Q: The target is the molybdate-binding periplasmic protein.

Target sequence: MKKLLALFLVTLSPIAWAASLNIYAASSMTNAVDELANEFTKKTGVQVVRVYGGSSSMARHIYQGAPADVFISANVKWVDYLVENGVVDKNNVSNIARNQLVLIKNNKVEDKPFKLNAKESWTQWLDDNRLAIGAVSSVPAGIYAKQSLESLGVWSSVKTHLAPVNNVRQVLALVERNEAPLGIVYRTDALASQDVDIIEAFPESTHDPIIYPLVKLTQREEVNMFAEFVHSQSGQSVLAKFGFLPSNGS

Starting minibinder: NSVSLTEEDKEEIMKTIRLFMKEIIKIVKQMPEDDELKKWFKWLYRQMAQFIAQIKNGEMTDEEIIDEFDLLVQIFKAFLKQFIAQKAQQ

In silico complex, binder last:
Amino acid sequence: MKKLLALFLVTLSPIAWAASLNIYAASSMTNAVDELANEFTKKTGVQVVRVYGGSSSMARHIYQGAPADVFISANVKWVDYLVENGVVDKNNVSNIARNQLVLIKNNKVEDKPFKLNAKESWTQWLDDNRLAIGAVSSVPAGIYAKQSLESLGVWSSVKTHLAPVNNVRQVLALVERNEAPLGIVYRTDALASQDVDIIEAFPESTHDPIIYPLVKLTQREEVNMFAEFVHSQSGQSVLAKFGFLPSNGS
Amino acid sequence: NSVSLTEEDKEEIMKTIRLFMKEIIKIVKQMPEDDELKKWFKWLYRQMAQFIAQIKNGEMTDEEIIDEFDLLVQIFKAFLKQFIAQKAQQ
Repeated sequence: MKKLLALFLVTLSPIAWAASLNIYAASSMTNAVDELANEFTKKTGVQVVRVYGGSSSMARHIYQGAPADVFISANVKWVDYLVENGVVDKNNVSNIARNQLVLIKNNKVEDKPFKLNAKESWTQWLDDNRLAIGAVSSVPAGIYAKQSLESLGVWSSVKTHLAPVNNVRQVLALVERNEAPLGIVYRTDALASQDVDIIEAFPESTHDPIIYPLVKLTQREEVNMFAEFVHSQSGQSVLAKFGFLPSNGS
Repeated sequence: NSVSLTEEDKEEIMKTIRLFMKEIIKIVKQMPEDDELKKWFKWLYRQMAQFIAQIKNGEMTDEEIIDEFDLLVQIFKAFLKQFIAQKAQQ
């Protein structure tokens, strides 16, 4: 009895220390995942180690045997890469959130009616100025924006009035400084700013889905517990606090 | 062209990674062979060596270099924190 208990305690010390849950997450979700991890630790006592980076770099690390338990990607592309290469079973993938593409203005500018599919709305608001947008050939938010503007029938009116920039943070900054009258960013970016207002959300049918998958990488019970927590009302409330929209999940 | 690294910037990044690799060697020497954290540090060392080779061979964009550098630093800090906690229990 005591010898078995001593052996059990010896094996538990390294296991208890190594029982931390290791999460790789897209850096765009840092604040939300930090809060998810903190709430999970409060509820379960499970310590969470989290690393934030680009989804491509993290997928490559996982492919090469990274000691990660959970991967939260900013898009489906890198999860598909892991599935196609046999690293991940698609049954261990679930969608935990989506984002929304939004039109913003400086919050000091008065509200005026805006119809996304009306060329007059764009010409009146731009008035020889430029639309702050991610570069439509390379920046994901800019690619989504072009898709939406094409689907809405207004791309021809807008394409000659672009202020293309290299990321959504630069878009946000131009609008915050009132250097561009309009910008297109994610809903999460807009809600993180104190200096912009959302004019309209682009209909989701006008662009490719903006989805955040979660991947269970190991068979540890703590992985299942964390995934269940993220899908729970409590976990979804954390995501909603940061401006993410609920997904149908899996 | 949102991000640009000079050759001097790349040399400083590689120098920093080599310093972490030297620290990993010191840490690994202090750990028993069956320690799971030792296996994790060995994996990290391998990633750092591969990263330096990829920079030297021109196999990464400047944006990829910055992303990977930040990620490797975060992982090193996380594993180091776990190592320090493990030593404090001895």

A: Every structure and outcome here is a computed prediction, and none is a laboratory measurement.

Q: The first step makes the binder swaps L37I and L72A. What happens?

A: L37, on helix 2, has no lasting contact with the target, while L72, on helix 3, grazes target H61. The pair is predicted to diminish binding, so the starting design remains the current lead. I37 reaches target W17 and binder N1 gains a backbone hydrogen bond to target N166, but A72 falls short of H61. Losing the leucine's bulk may outweigh those gains.

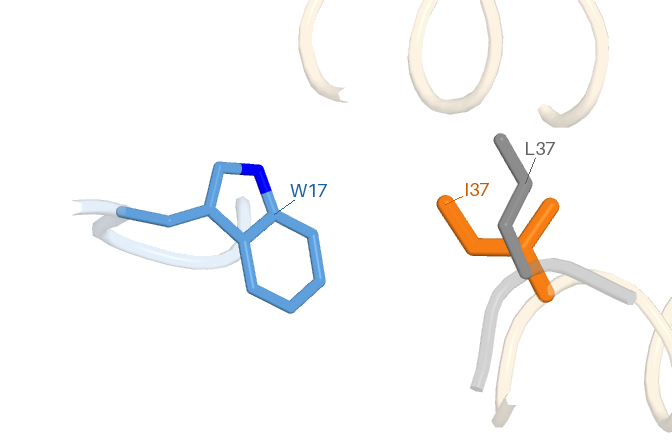
L37I beside target W17, with the old side chain gray, the new one orange and the target blue. Here and below, any dashes link polar atoms that lie close in one sampled model; the text goes by what most predictions agree on, which may be fewer bonds.

Q: What about E68D with Q74F?

A: On helix 3, E68 forms a salt bridge with target R60, and both rests against and hydrogen-bonds to target H61. Q74 lies on target V51 and hydrogen-bonds to the backbone of target Y52. The variant is a better predicted binder and becomes the current lead. The shorter D68 keeps H61 and trades the salt bridge for a hydrogen bond to target S57. F74 covers V51 and Y52, a strand surface that plausibly suits an aromatic ring. Binder W40 also gains target N22, and binder Q47 engages H61. Either swap could be responsible.

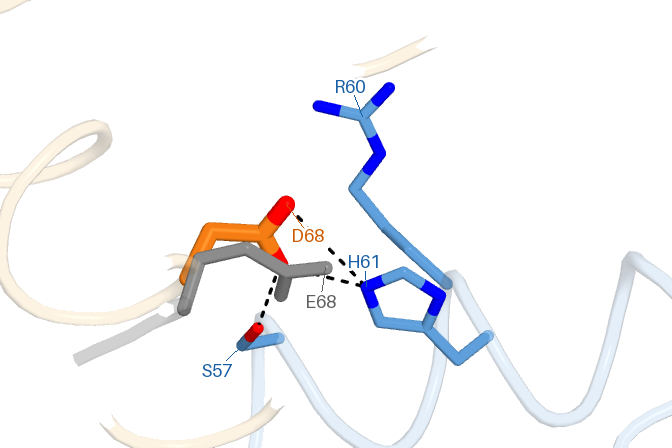
E68D with target S57, R60 and H61.

Q: How do F74R and Q89L fare?

A: F74 sits on target V51 and Y52, and Q89, near the end of helix 3, meets target W17. This is a far poorer predicted binder, and the swaps are dropped. R74 only brushes Y52, and L89 leaves W17. Binder D68 also loses its bond to target S57, and binder F79 leaves target P67. A flexible, charged arginine probably replaces the ring poorly.

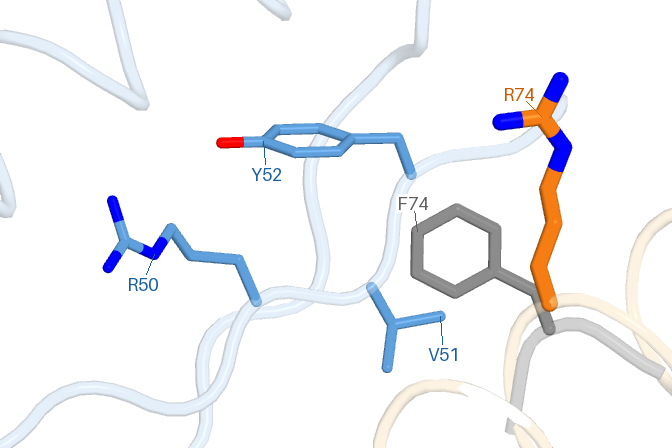
F74R with target R50, V51 and Y52.

Q: And L71Y together with Q89R?

A: L71, on helix 3, nestles against target S57, M58 and H61, while Q89 touches target W17. These swaps are predicted to diminish binding sharply, so the current lead stands. Y71 hydrogen-bonds to target Y24 and contacts target V51, M58 and H61, while R89 loses W17. The binder shifts: its D67 bonds to S57, but its W43 and Q47 come off H61. Tyrosine may be too large to fit without displacing its neighbors.

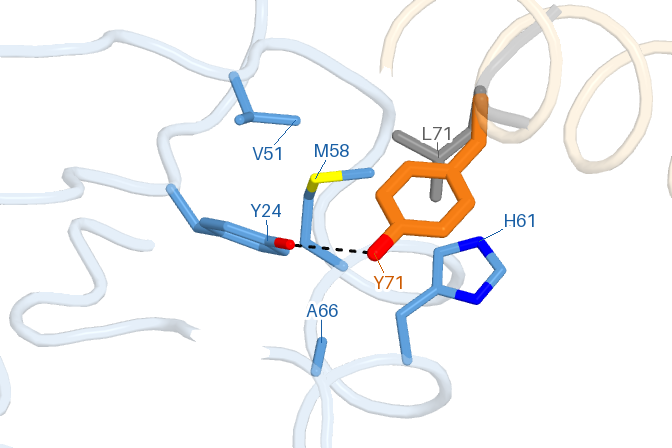
L71Y, with the old binder laid onto the new pose, among target Y24, V51, M58, H61 and A66.

Q: What comes of W40H and A78V?

A: W40, on helix 2, leans on target N22 and P67, and A78, on helix 3, skims target V49, R50 and V51. Together the swaps are predicted to boost binding, and both join the current lead. H40 keeps only P67, V78 settles against V51, and binder L71 slips off target H61. Valine may fill a nonpolar gap that alanine leaves open, though its effect cannot be separated from the histidine's.

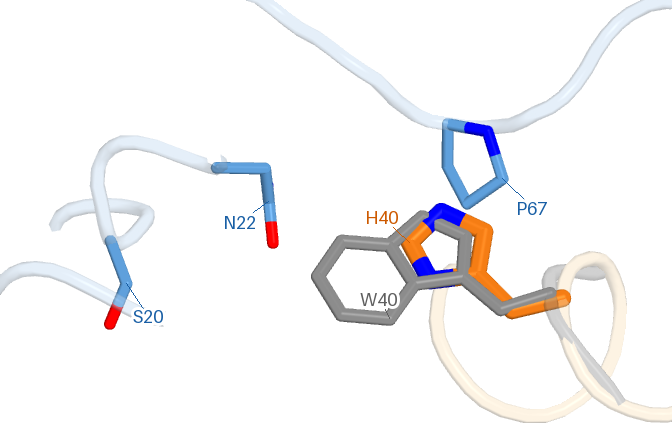
W40H near target S20, N22 and P67.

Q: What do K29A and K42Q do?

A: Neither K29 on helix 1 nor K42 on helix 2 consistently touches the target. Predicted binding is essentially unchanged, and the current lead stays. The replacements also sit outside the interface, which is the likely reason.

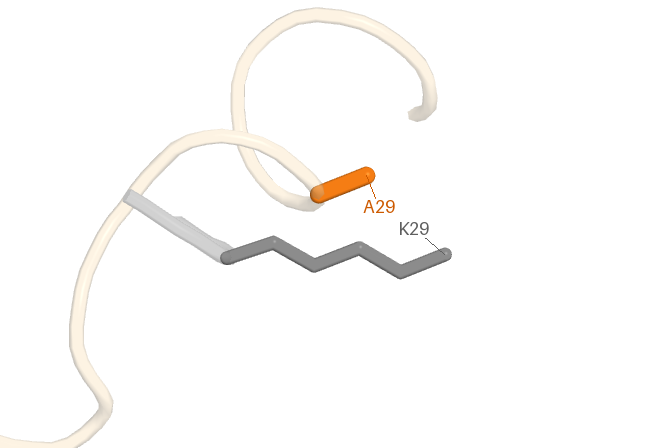
K29A, with no target residue near enough to draw.

Q: Suppose the swaps are F74L and V78I?

A: F74 spans target V51 and Y52, and V78 also rests on V51. The result is a much poorer predicted binder and is set aside. L74 holds only V51, I78 moves to target V49, and binder D68 loses its bond to target S57, although binder L71 regains target H61. Both replacements are hydrophobic, so this strand appears to be sensitive to shape as well.

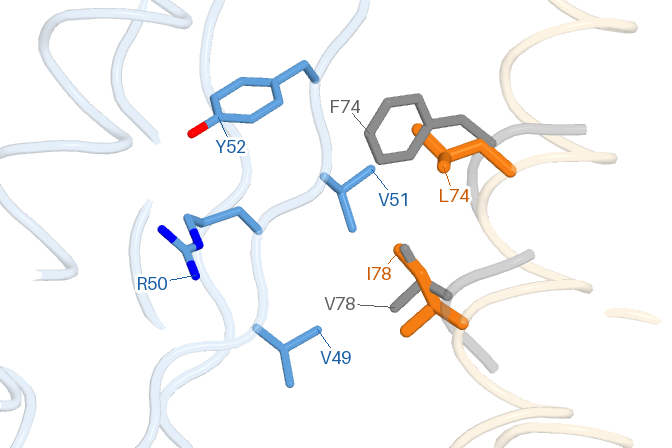
F74L and V78I along target V49, R50, V51 and Y52.

Q: How does the step with Q47T and D68K turn out?

A: Q47, on helix 2, lies against target H61 and hydrogen-bonds to it. D68 touches the same histidine and bonds to target S57. The pair is predicted to diminish binding greatly and is not kept. No reliable bound arrangement emerges, so new contacts cannot be read. One possibility is that lysine brings an unwelcome positive charge near target R60.

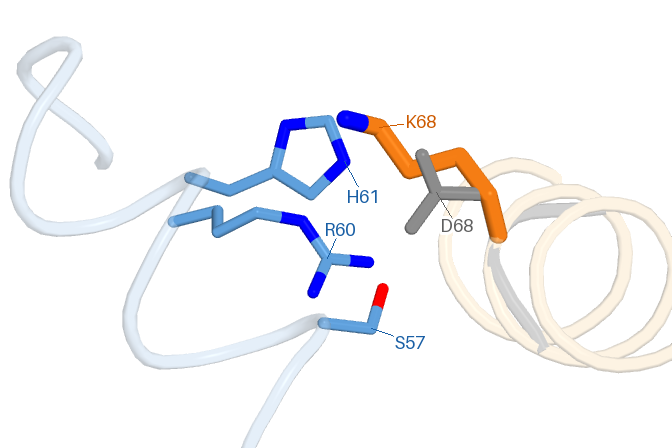
D68K, laid onto the earlier design's pose, with target S57, R60 and H61.

Q: What is the effect of Q50Y plus E64W?

A: Q50, on helix 2, just reaches target Q64, and E64, on helix 3, grazes target R60. Predicted binding stays about level, so neither is carried forward. W64 lies against R60 and binder L71 regains target H61, but Y50 makes no lasting contact and binder Q47 loses its hydrogen bond to H61. The gains and losses may cancel, or simply matter little.

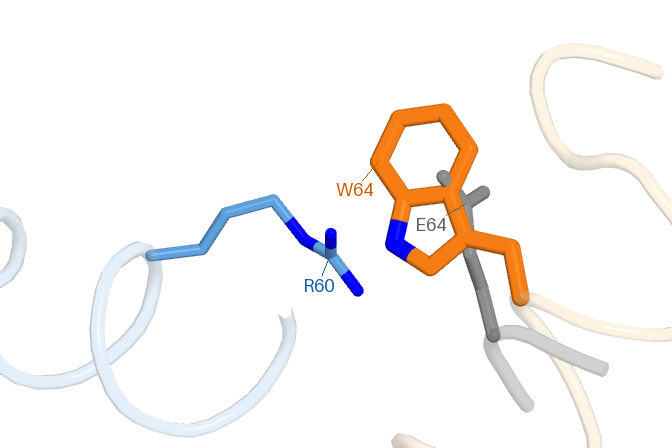
E64W beside target R60.

Q: And Q47S with Q50N?

A: Q47 contacts and hydrogen-bonds to target H61, while Q50 brushes target Q64. This is a comparable predicted binder, leaving the current lead in place. S47 only skims H61 and Q64, and N50 still brushes Q64. Meanwhile binder L71 picks up H61 and binder I75 picks up target Y24. The Q47 hydrogen bond seems dispensable, perhaps because other packing compensates.

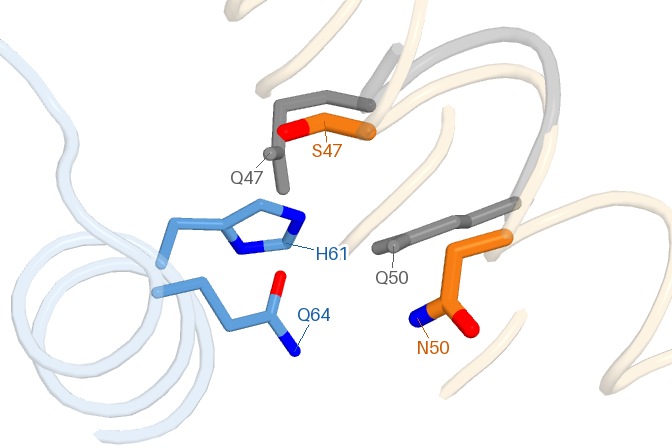
Q47S and Q50N with target H61 and Q64.

Q: What if Q47S is paired with Q82N?

A: Q47 again starts bonded to target H61, and Q82, on helix 3, lightly touches target N22 and V49. This combination is predicted to diminish binding severely and is dropped. S47 behaves as before, binder L71 again meets H61, and N82 grazes only V49. Since the previous step tolerates Q47S, suspicion falls on Q82N, but the contacts do not explain so large a loss.

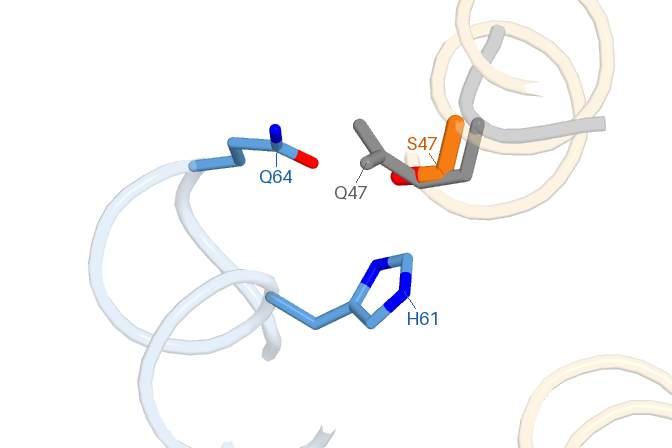
Q47S near target H61 and Q64.

Q: Where do D67N and L72A leave the design?

A: On helix 3, D67 skims target S57, and L72 now rests against target H61. The variant is a far poorer predicted binder, so the current lead holds. N67 still skims S57, but A72 and binder Q47 both lose H61, even as binder L71 regains it. Both steps containing L72A fare badly, hinting that leucine supports this patch, though removing the charge at 67 may also contribute.

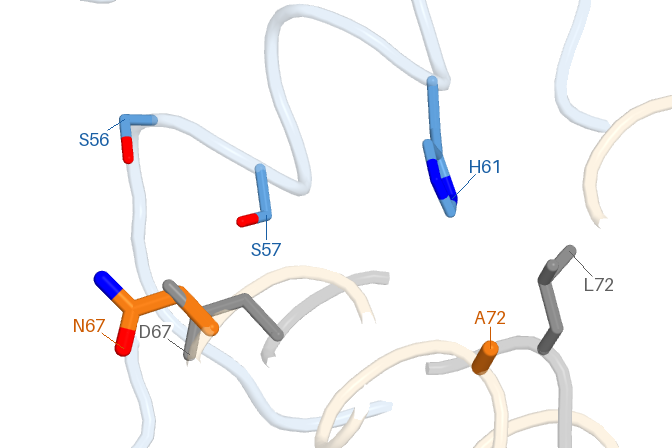
D67N and L72A with target S56, S57 and H61.

Q: How about D68T and F74M?

A: D68 bonds to target S57 and leans on target H61, while F74 covers target V51 and Y52. The swaps are predicted to diminish binding steeply, and neither stays. T68 has only glancing contact with S57 and H61, and M74 keeps V51 alone. Binder L71 regains H61, but binder Q47 loses its bond there. Like leucine and arginine, methionine fails to cover Y52, suggesting that the flat ring matters, although threonine may share the blame.

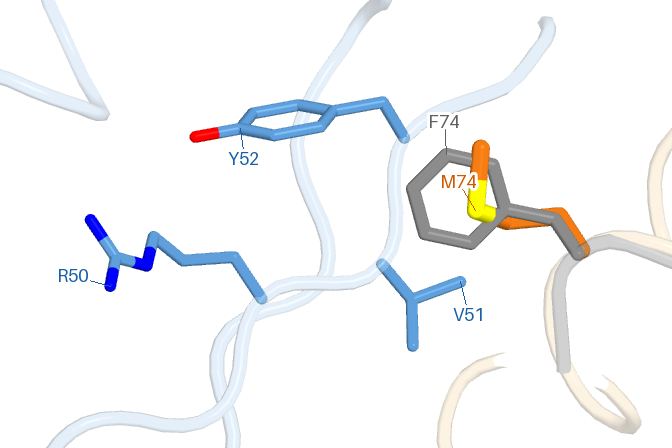
F74M with target R50, V51 and Y52.

Q: What follows from D68Q and Q82F?

A: D68 engages target S57 and H61, and Q82 sits at the fringe of target N22 and V49. A much poorer predicted binder results, and it is discarded. Its placement is too uncertain to assign contacts. Glutamine lacks aspartate's charge and compactness, and phenylalanine may crowd the strands, so either could be at fault.

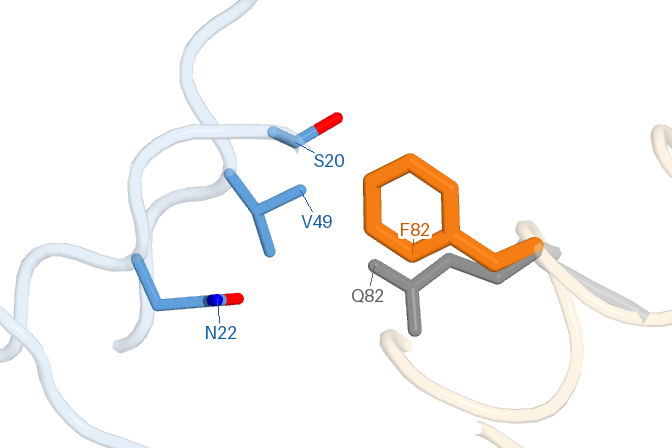
Q82F, laid onto the earlier design's pose, with target S20, N22 and V49.

Q: And when Q82F comes with D67R?

A: D67 brushes target S57, and Q82 brushes target N22 and V49. This pair is also predicted to diminish binding greatly, leaving the current lead unchanged. Again there is no dependable docking. Q82F is common to both steps, but arginine at 67 reverses a charge near the target helix bearing R60, which could be harmful by itself.

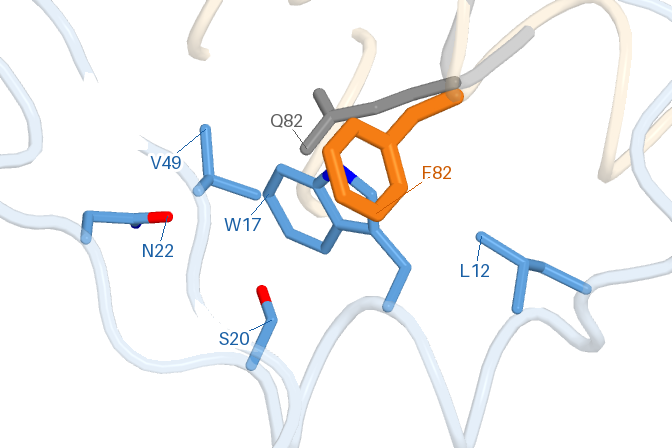
Q82F with target L12, W17, S20, N22 and V49.

Q: What do the predictions make of L71V with F79K?

A: L71 fits against target S57 and M58, and F79, also on helix 3, lies on target P67. The design is a far poorer predicted binder and is not adopted. It finds no convincing position on the target. Valine may be too short for the leucine's site, while lysine puts a charge where a ring met nonpolar proline.

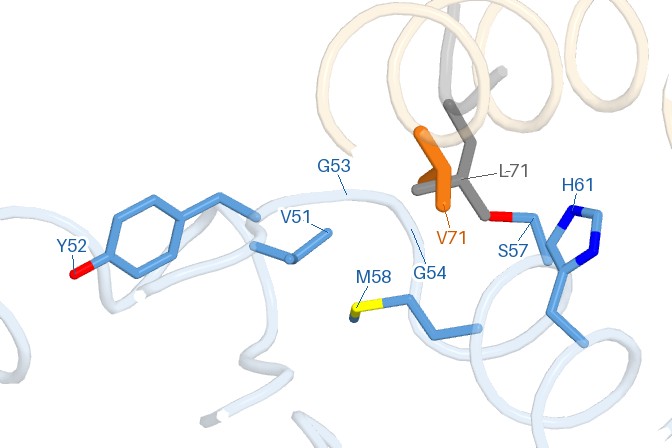
L71V among target V51, Y52, G53, G54, S57, M58 and H61.

Q: What happens with W43T and Q82D?

A: W43, on helix 2, spreads across target H61, G65, A66 and P67, and hydrogen-bonds to the backbone of target Q64. Q82 grazes target N22 and V49. The swaps are predicted to diminish binding heavily and are dropped. The complex is too uncertain to describe. Threonine probably cannot replace tryptophan's broad ring and its hydrogen bond, but every other step altering Q82 also fares badly.

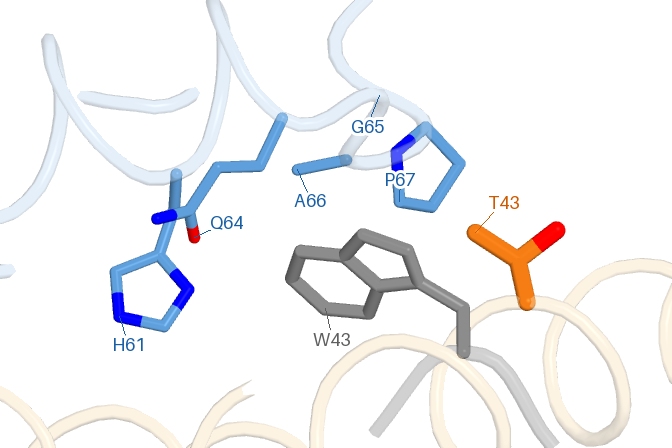
W43T with target H61, Q64, G65, A66 and P67.

Q: Which design comes out best overall?

A: The current lead, carrying W40H, E68D, Q74F and A78V. It is a far better predicted binder than the start, with a confidently modelled interface.

Final sequence: NSVSLTEEDKEEIMKTIRLFMKEIIKIVKQMPEDDELKKHFKWLYRQMAQFIAQIKNGEMTDEEIIDDFDLLVFIFKVFLKQFIAQKAQQ

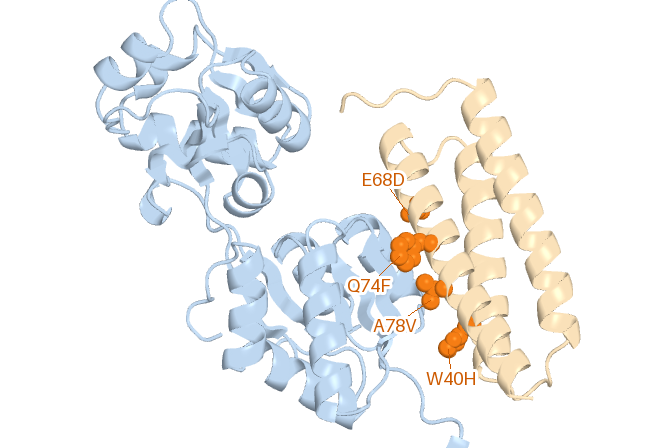
The final complex, with the target pale blue, the binder pale orange and side chains that differ from the start as orange spheres.

Q: What does this target want from a binder?

A: The predictions favor closely fitted nonpolar side chains from helices 2 and 3, supported by well-placed hydrogen bonds. Because the swaps come in pairs, each positional preference is an inference.

Against the target strand, they favor an aromatic ring at binder position 74, covering target V51 and Y52, and a compact valine at 78. Against the target helix, they favor a short acidic residue at binder 68, bonding to target S57, with leucines at 71 and 72 meeting target M58 and H61. Over the target loop from G65 to P67, the best design keeps the broad W43, with its H40 and F79 also on the proline.

Binder positions 29, 42, 47, 50 and 64 appear more forgiving. The predictions disfavor designs that place a positive charge at binder 67, 68, 74 or 79, resize L71, trim L72 or W43, or remove the ring at 74. They also favor leaving binder D67 and Q82 alone, however light their contacts look.